Edits to a minibinder against a SnoaL-like protein

A cysteine set among alanines marks a helical face of the target, a SnoaL-like domain-containing protein from Alphaproteobacteria. Around these small side chains lie acidic residues and loops bearing serine and threonine. The structures and outcomes described here were all computed, with each effect on binding judged from a predicted complex rather than measured.

Target sequence: MSSSEEVVRTWFRRVWEEEDVSAIDEMLQHDTNASGFGSQTLVGPEQFKQMHAALCALISNTKVTFDKFMQQDDWISLLCTINANSTETGKAVSITGSAWIRTGDGKILEGYDHFDFMGLWAQLELLPQDCFEQGLSGQKIK

Starting binder, 65 residues: MTKEERAEALIEEYFRRKGEKHIELVEDYPAYLKFLVSYYKRKTGVSSEELEEIIKRVVARLRKE

Predicted complex (target, then binder):
């Protein structure tokens, strides 16, 4: 296992499965860019911790399965399945996503995540369960 | 049930589900407390000052268990 692969697998395990906030301080640099969590790029550990706290309030018992895992130079490209439970209700939720992550010196230097948050919101009942179909019909989602 | 009583119940259930690591995190990481205050203000309408007191009270109570 390459050092980049080990860093990325450790990142997902500690940050998302274990909900270990200290890993964010250990593994991000002050200027690490992270995109894919809303419309703004998160910069540095403090901004990432705010988004992380929000997601960890909504879901619990997260398990990450890596469906594909590729590396070229310092870049990891992955597809994964995230299984979790609604913190509020205990209902099982499952989404897929992808990430492109650059590593260096044992740290995450930048990341570009593409997770199915619309599907997650639907499963958490924050959006209608058919929100994707409504959007495909050109309807305002309600 | 008052909104304050509802907020306390929600916060206690949250920490029971998240466990001791998150209880410790409230004490060790001020930004986590700030996040929880903002989160529960949106859910309950309780003031930030009172939510901070509620969270600290719940955490202290659960620590004794």
């Amino acid at each position: 296992m390459s050092s980049s692969e080990e860093v990325v697998r450790t990142w997902f395990r500690r940050v998302w499965e274990e909900e270990d906030v200290s890993a964010i301080d250990e593994m991000l640099q002050h200027d690490t860019n992270a995109s894919g969590f809303g419309s703004q790029t998160l910069v540095g550990p403090e901004q990432f911790k705010q988004m992380h706290a929000a997601l960890c309030a909504l879901i619990s018992n997260t398990k990450v399965t890596f469906d594909k895992f590729m590396q070229q130079d310092d870049w990891i490209s992955l597809l994964c399945t995230i299984n979790a439970n609604s913190t509020e209700t205990g209902k099982a939720v499952s989404i897929t996503g992808s990430a492109w992550i650059r590593t260096g010196d044992g740290k995450i230097l930048e990341g570009y995540d593409h997770f199915d948050f619309m599907g997650l919101w639907a499963q958490l009942e924050l959006l209608p369960q058919d929100c994707f179909e409504q959007g495909l019909s050109g309807q305002k989602i309600k | 049930m008052t909104k304050e009583e509802r907020a306390e119940a929600l916060i206690e259930e949250y920490f029971r589900r998240k466990g001791e690591k998150h209880i410790e995190l409230v004490e060790d990481y001020p930004a986590y407390l700030k996040f929880l205050v903002s989160y529960y203000k949106r859910k309950t309408g309780v003031s930030s000052e009172e939510l901070e007191e509620i969270i600290k009270r719940v955490v202290a109570r659960l620590r004794k268990e």

Initially, the binder's first helix met the target's E19 and the stretches around C56 and T87. Its second helix lay by the target's E19 and V21, and its third covered A53, A54 and A57. Every edit below is to the binder, and each variant was made from, and compared with, the running best.

The first variant carried Y29→W, in a binder loop where the tyrosine rested against the target's V21 and K49. Predicted affinity rose sharply, and this became the running best. The tryptophan gave up V21 but lay along E46, K49, Q50 and A53 and hydrogen-bonded to E46. Its larger ring probably covers more of this helix, while its NH offers a donor to the glutamate.

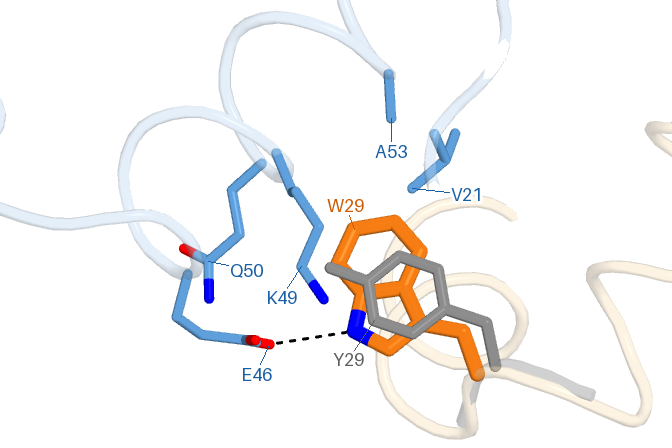
Y29→W near target V21, E46, K49, Q50 and A53, with the old side chain gray, the new one orange and target residues blue. These views use one predicted model apiece and draw its polar contacts as dashes; only those that persist from model to model count as bonds in the text.

Next, Y14→P, K21→E and Y32→L were combined. Y14, in the first helix, touched the target's A57 and T87; K21, in the second, grazed E18 and D20; and Y32, in the third, lay on A53. Computed binding went down steeply, and no reliable complex emerged. Proline disrupts helices and glutamate could repel the acidic patch, but the causes could not be separated.

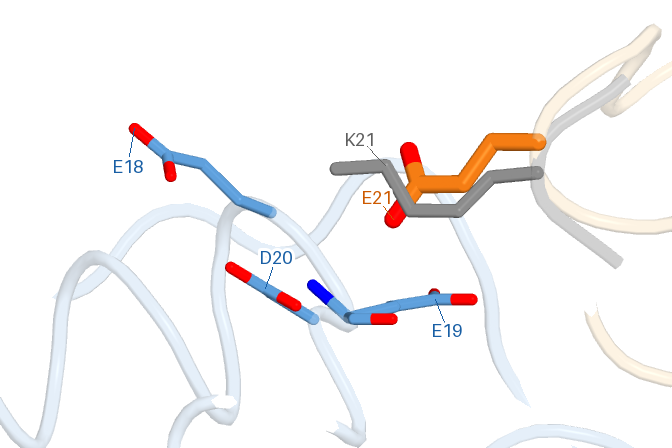
K21→E by target E18, E19 and D20, with the variant overlaid on the earlier pose.

Another variant joined Y14→F, W29→Y and Y40→F. Y14 met the target's A57 and T87, W29 spanned E46 to A53, and Y40, in the third helix, had no regular partner. The set was predicted to be strongly deleterious. F14 kept the tyrosine's contacts and F40 gained none, but Y29 reached only K49. Undoing the earlier tryptophan edit was the likeliest cause.

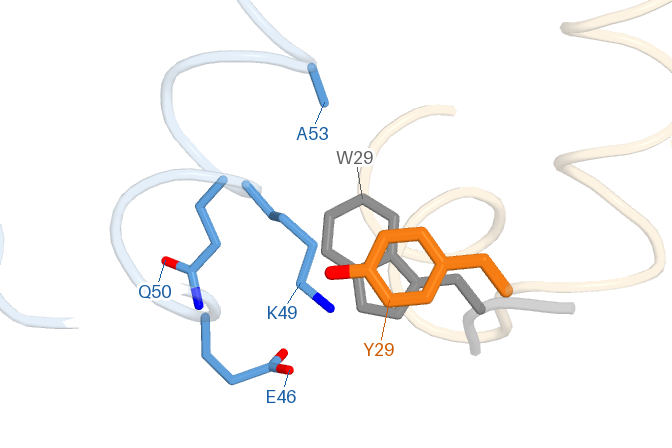
W29→Y beside target E46, K49, Q50 and A53.

Y14→F was then paired with R17→K and Y39→L. Besides Y14's contacts with the target's A57 and T87, R17 in the first helix touched T87 and hydrogen-bonded to the backbone of T87 and E88, while Y39 in the third helix leaned on A57. Predicted affinity rose, and all three edits joined W29 in the running best. K17 kept the backbone bonds, F14 touched only A57, L39 just brushed it, and the binder's K43 lost its salt bridge to E88. These sparser contacts do not explain the gain, and no single edit can be credited.

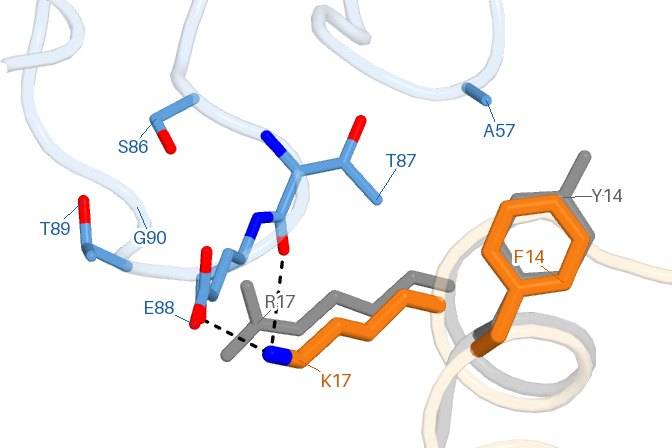
R17→K and Y14→F near target A57 and the S86 to G90 stretch.

F14→M, K21→N and F35→W followed. F14 sat on the target's A57, K21 skimmed E18, E19 and D20, and F35, in the third helix, covered A53, A54 and A57. Predicted affinity fell a long way, leaving no dependable placement for the binder. Tryptophan may be too bulky at 35, though a ring and a charge were also removed elsewhere.

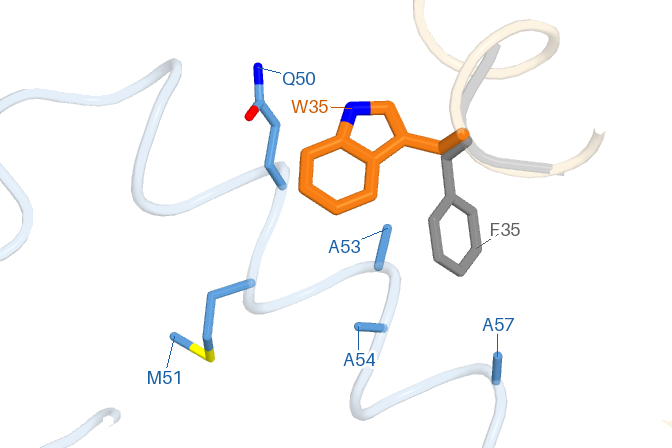
F35→W near target Q50, M51, A53, A54 and A57, with the variant overlaid on the earlier pose.

K43→M changed a third-helix lysine that no longer had a consistent target partner. The edit was predicted to be highly deleterious, and the complex could not be modelled with confidence. The contacts do not account for this, although the lysine's earlier pairing with the target's E88 suggests that its charge might still matter.

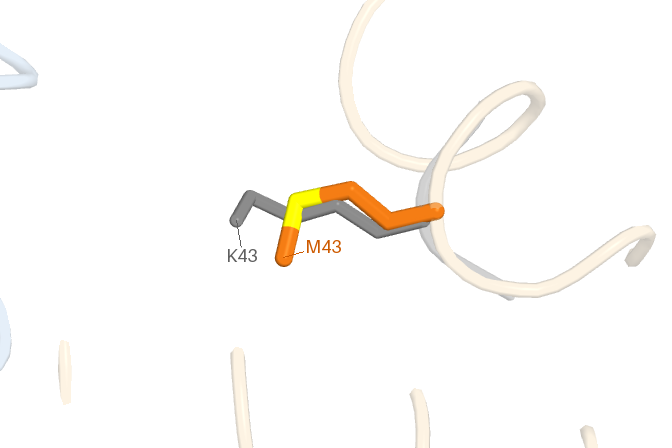
K43→M, with the variant overlaid on the earlier pose and no target residue close enough to draw.

K18→D replaced a first-helix lysine that formed a salt bridge with the target's E19, hydrogen-bonded to S60 and the backbone of C56 and I59, and touched T87. Computed binding dropped drastically, and the binder's position became uncertain. A lysine ammonium group can donate to several oxygens at once. Aspartate, shorter and negative, presumably could neither reach nor satisfy them.

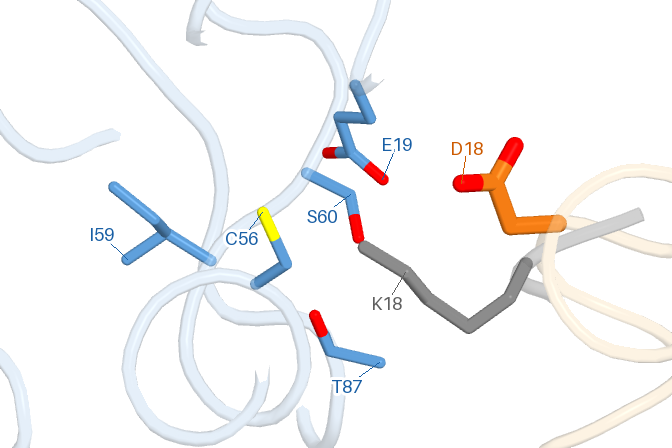
K18→D among target E19, C56, I59, S60 and T87, with the variant overlaid on the earlier pose.

F35→L was tested alone, at the ring covering the target's A53, A54 and A57. Predicted affinity fell sharply. Leucine touched only A54, and the binder moved: its Y32 reached A57 and its R42 and K43 engaged E88, while K17 lost hold of T87 and E88. Alanines offer a low, flat surface, which a phenyl ring probably covers better than a branched chain.

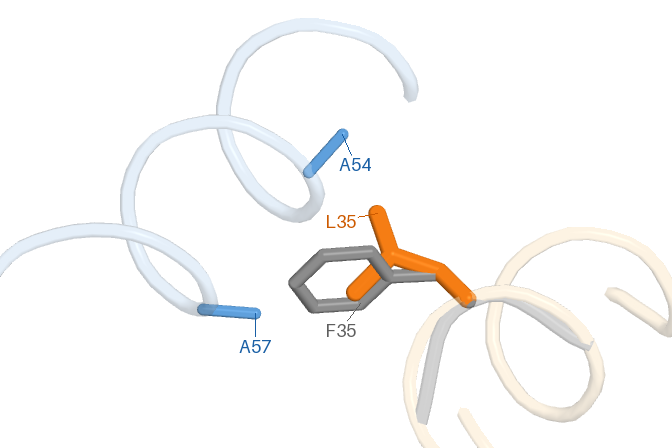
F35→L by target A54 and A57, with the old binder overlaid on the new pose.

The next variant combined A9→L in the first helix with K21→A and V26→A in the second. Of the old residues, only K21 met the target, lightly, at E18, E19 and D20. Computed binding went far down. None of the new side chains engaged the target. Elsewhere, the binder's W29 lost its bond to E46 and F35 left A53, although H22 reached C56 and K43 paired with E88. Altered packing within the binder may have disturbed the interface.

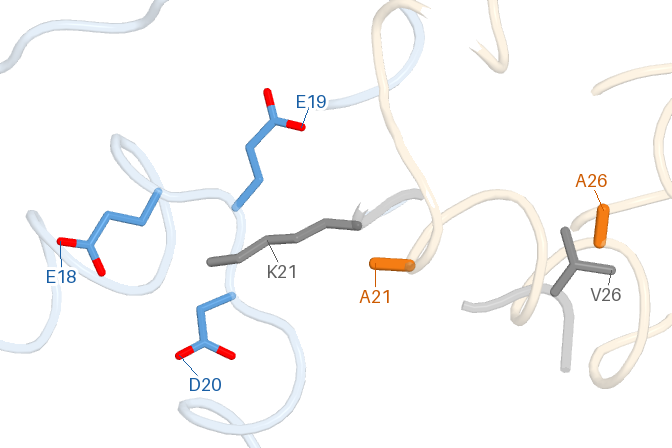
K21→A and V26→A, with target E18, E19 and D20.

K64→A trimmed a fourth-helix lysine that made no lasting contact with the target. The edit was predicted to be neutral and was not retained. Alanine also stayed clear of the interface, so this position probably contributes little to recognition.

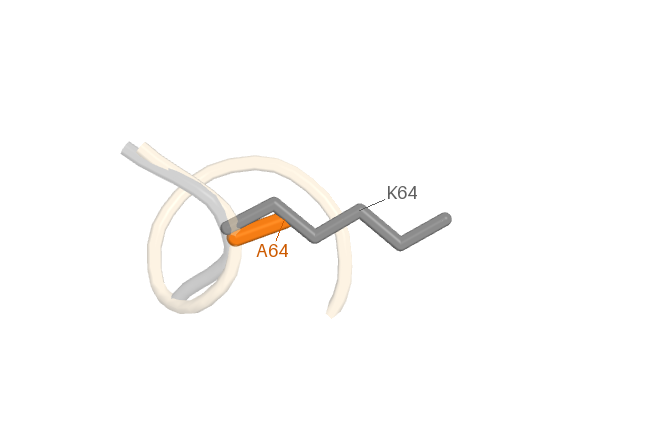
K64→A, with no target residue near enough to draw.

Y40→F and K43→M in the third helix were then joined by V59→A in the fourth; none of the old residues regularly touched the target. Predicted affinity fell heavily. The binder settled differently, with M43 against the target's E88, K21 on V21, H22 on C56 and F35 on L58, while K17 let go of T87 and E88. K43→M had been costly alone and may have sufficed here.

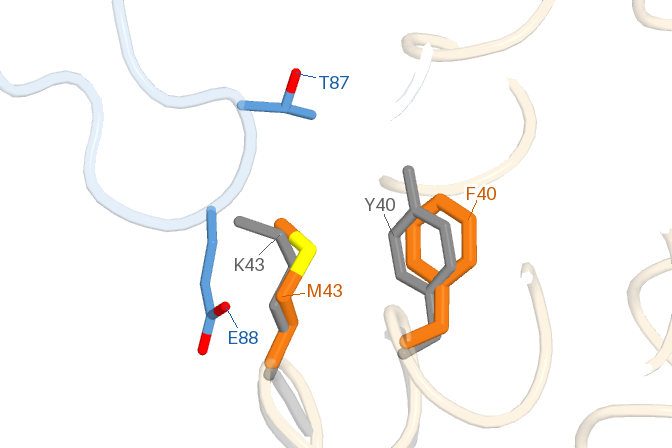
K43→M and Y40→F near target T87 and E88, with the old binder overlaid on the new pose.

K21→A by itself removed the lysine that skirted the target's E18, E19 and D20. Computed binding went down, though less than when A9→L and V26→A accompanied it. Alanine made no persistent contact. Even a loosely placed positive charge may be attracted to such an acidic cluster.

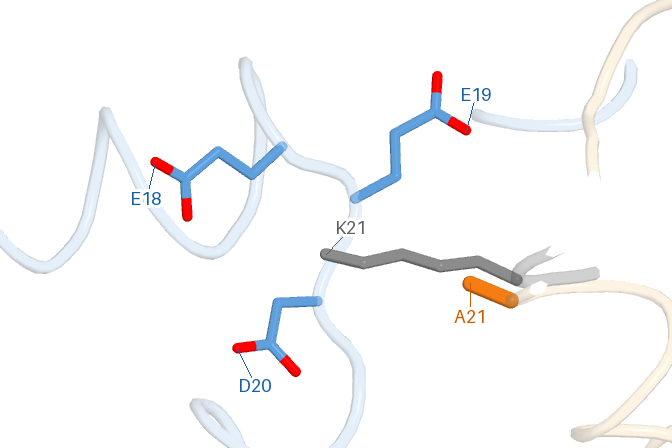
K21→A beside target E18, E19 and D20.

D28→N, in the second helix, came with F35→L and Y40→F. Only F35 had steady partners, the target's A53, A54 and A57. The combination was predicted to be severely deleterious. L35 again touched just A54, and the binder's W29 lost its bond to E46, although K43 regained its salt bridge with E88. The leucine, already damaging alone, was the probable main cause.

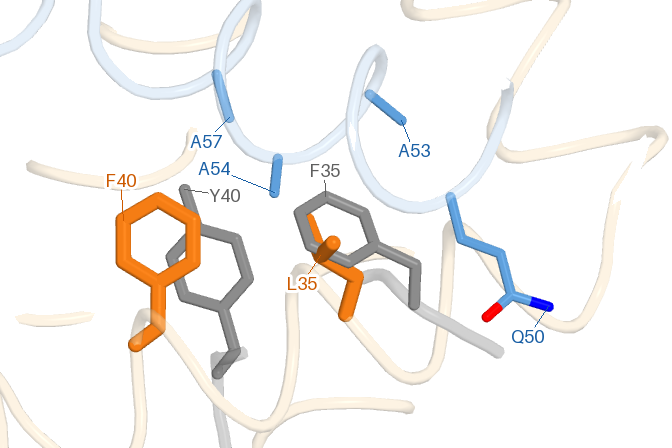
F35→L and Y40→F, with target Q50, A53, A54 and A57.

L25→M, Y32→R and F35→Y altered a run of hydrophobic contacts: second-helix L25 against the target's V21, Y32 on A53, and F35 across A53, A54 and A57. Predicted affinity plunged, and no trustworthy arrangement was found. A charge or hydroxyl may be hard to bury against alanines, but the edits were not tested apart.

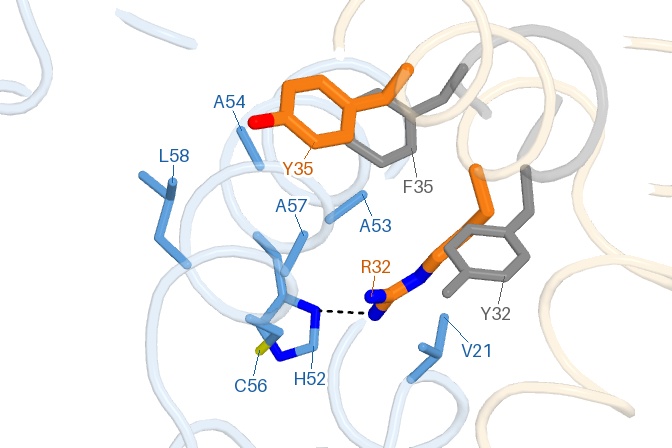
F35→Y and Y32→R near target V21, H52, A53, A54, C56, A57 and L58, shown in close-up.

F14→W, K21→L and W29→Y were made together. F14 had touched the target's A57, K21 the edge of the acidic cluster, and W29 the helix from E46 to A53. Computed binding went down greatly, with no well-defined complex. Losing W29 and the charge at 21 could explain this, leaving the effect of tryptophan at 14 unknown.

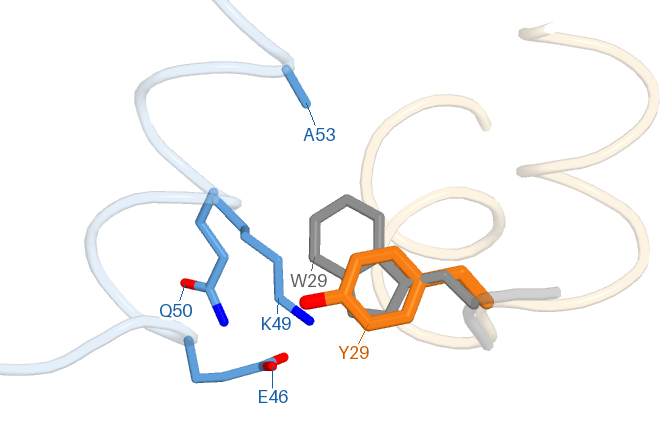
W29→Y by target E46, K49, Q50 and A53, with the variant overlaid on the earlier pose.

Y40→F alone removed a hydroxyl from a residue without a regular target partner. Predicted affinity was essentially unchanged, and the running best kept its tyrosine. Phenylalanine likewise stayed off the target, suggesting that the earlier losses involving this edit came from its companions.

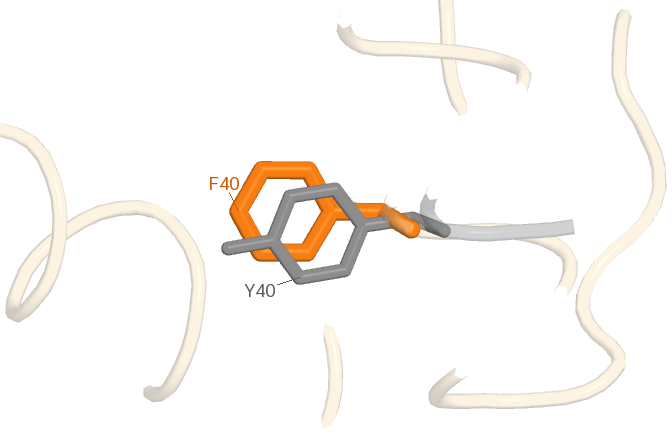
Y40→F, with no target residue within drawing distance.

F14→M exchanged the ring resting on the target's A57 for a flexible chain. This was predicted to be strongly deleterious. Methionine held no stable contact with the target. A rigid ring, whether tyrosine or phenylalanine, seems to occupy this space in a way that hydrophobicity alone cannot ensure.

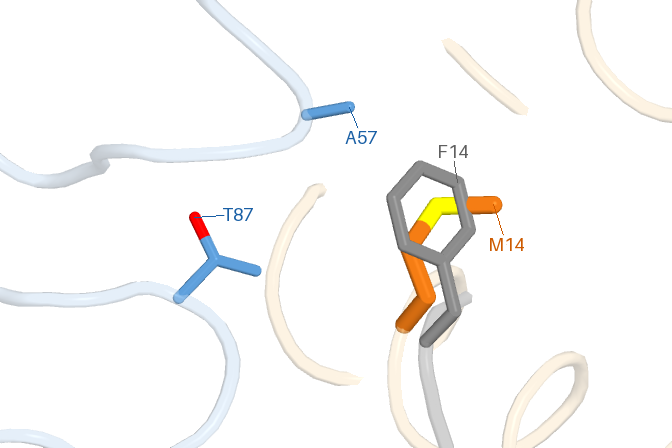
F14→M near target A57 and T87.

E53→K reversed a charge on the binder's fourth helix, where the glutamate had no consistent target contact. Computed binding stayed about level, and the edit was not carried forward. The lysine found no partner either, so added positive charge apparently does little at this position.

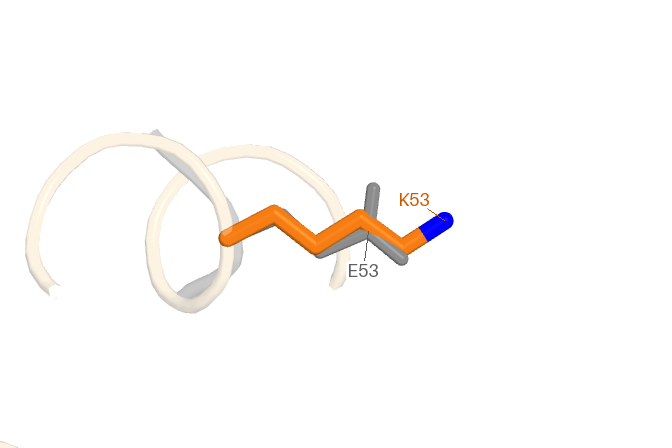
E53→K, with no target residue close enough to show.

K21→E reversed the charge that brushed the target's E18, E19 and D20. Predicted affinity fell, and the running best stood. Glutamate made no lasting contact. Since alanine had brought a broadly similar loss, the missing lysine may matter more than any added repulsion.

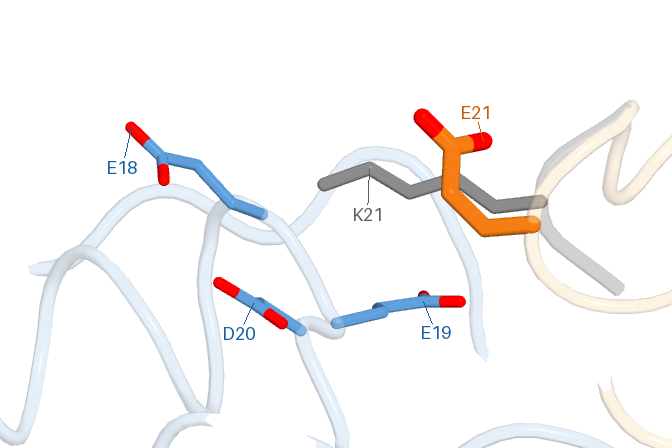
K21→E next to target E18, E19 and D20.

The best design overall carried Y14→F, R17→K, Y29→W and Y39→L. Its predicted affinity was far above that of the start, and its interface was modelled with confidence.

Final binder: MTKEERAEALIEEFFRKKGEKHIELVEDWPAYLKFLVSLYKRKTGVSSEELEEIIKRVVARLRKE

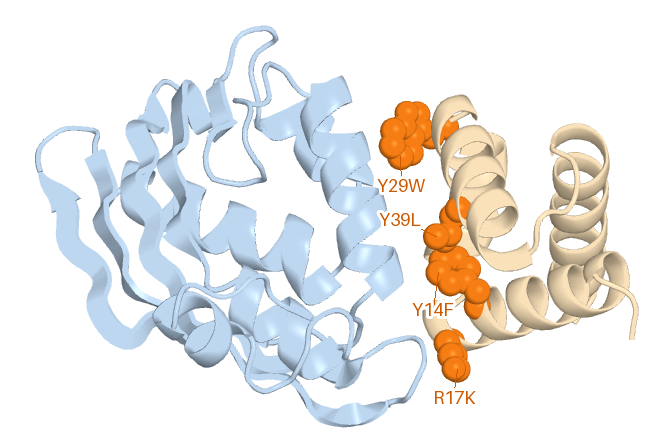
The whole final complex, with the target pale blue, the binder pale orange and side chains that differ from the start as orange spheres.

Against this target, the predictions favor aromatic rings over the helical face and positive charges by the acidic loops. The binder does best with tryptophan at 29, lying along the target's E46 to A53, and phenylalanine at 14 and 35, over the alanines. Lysine at 18 suits the oxygens of the target's E19, C56, I59 and S60, and a basic residue at 17 reaches the backbone of T87 and E88. The binder's H22, L25 and Y32 complete the interface at E19, V21 and A53, though none was edited alone.

The predictions also favor keeping lysine at binder positions 21 and 43, despite their slight or absent contacts, whereas positions 40, 53 and 64 tolerated the single edits tried. They argue against tyrosine at 29, methionine at 14 or 43, leucine at 35, and acidic side chains at 18 or 21.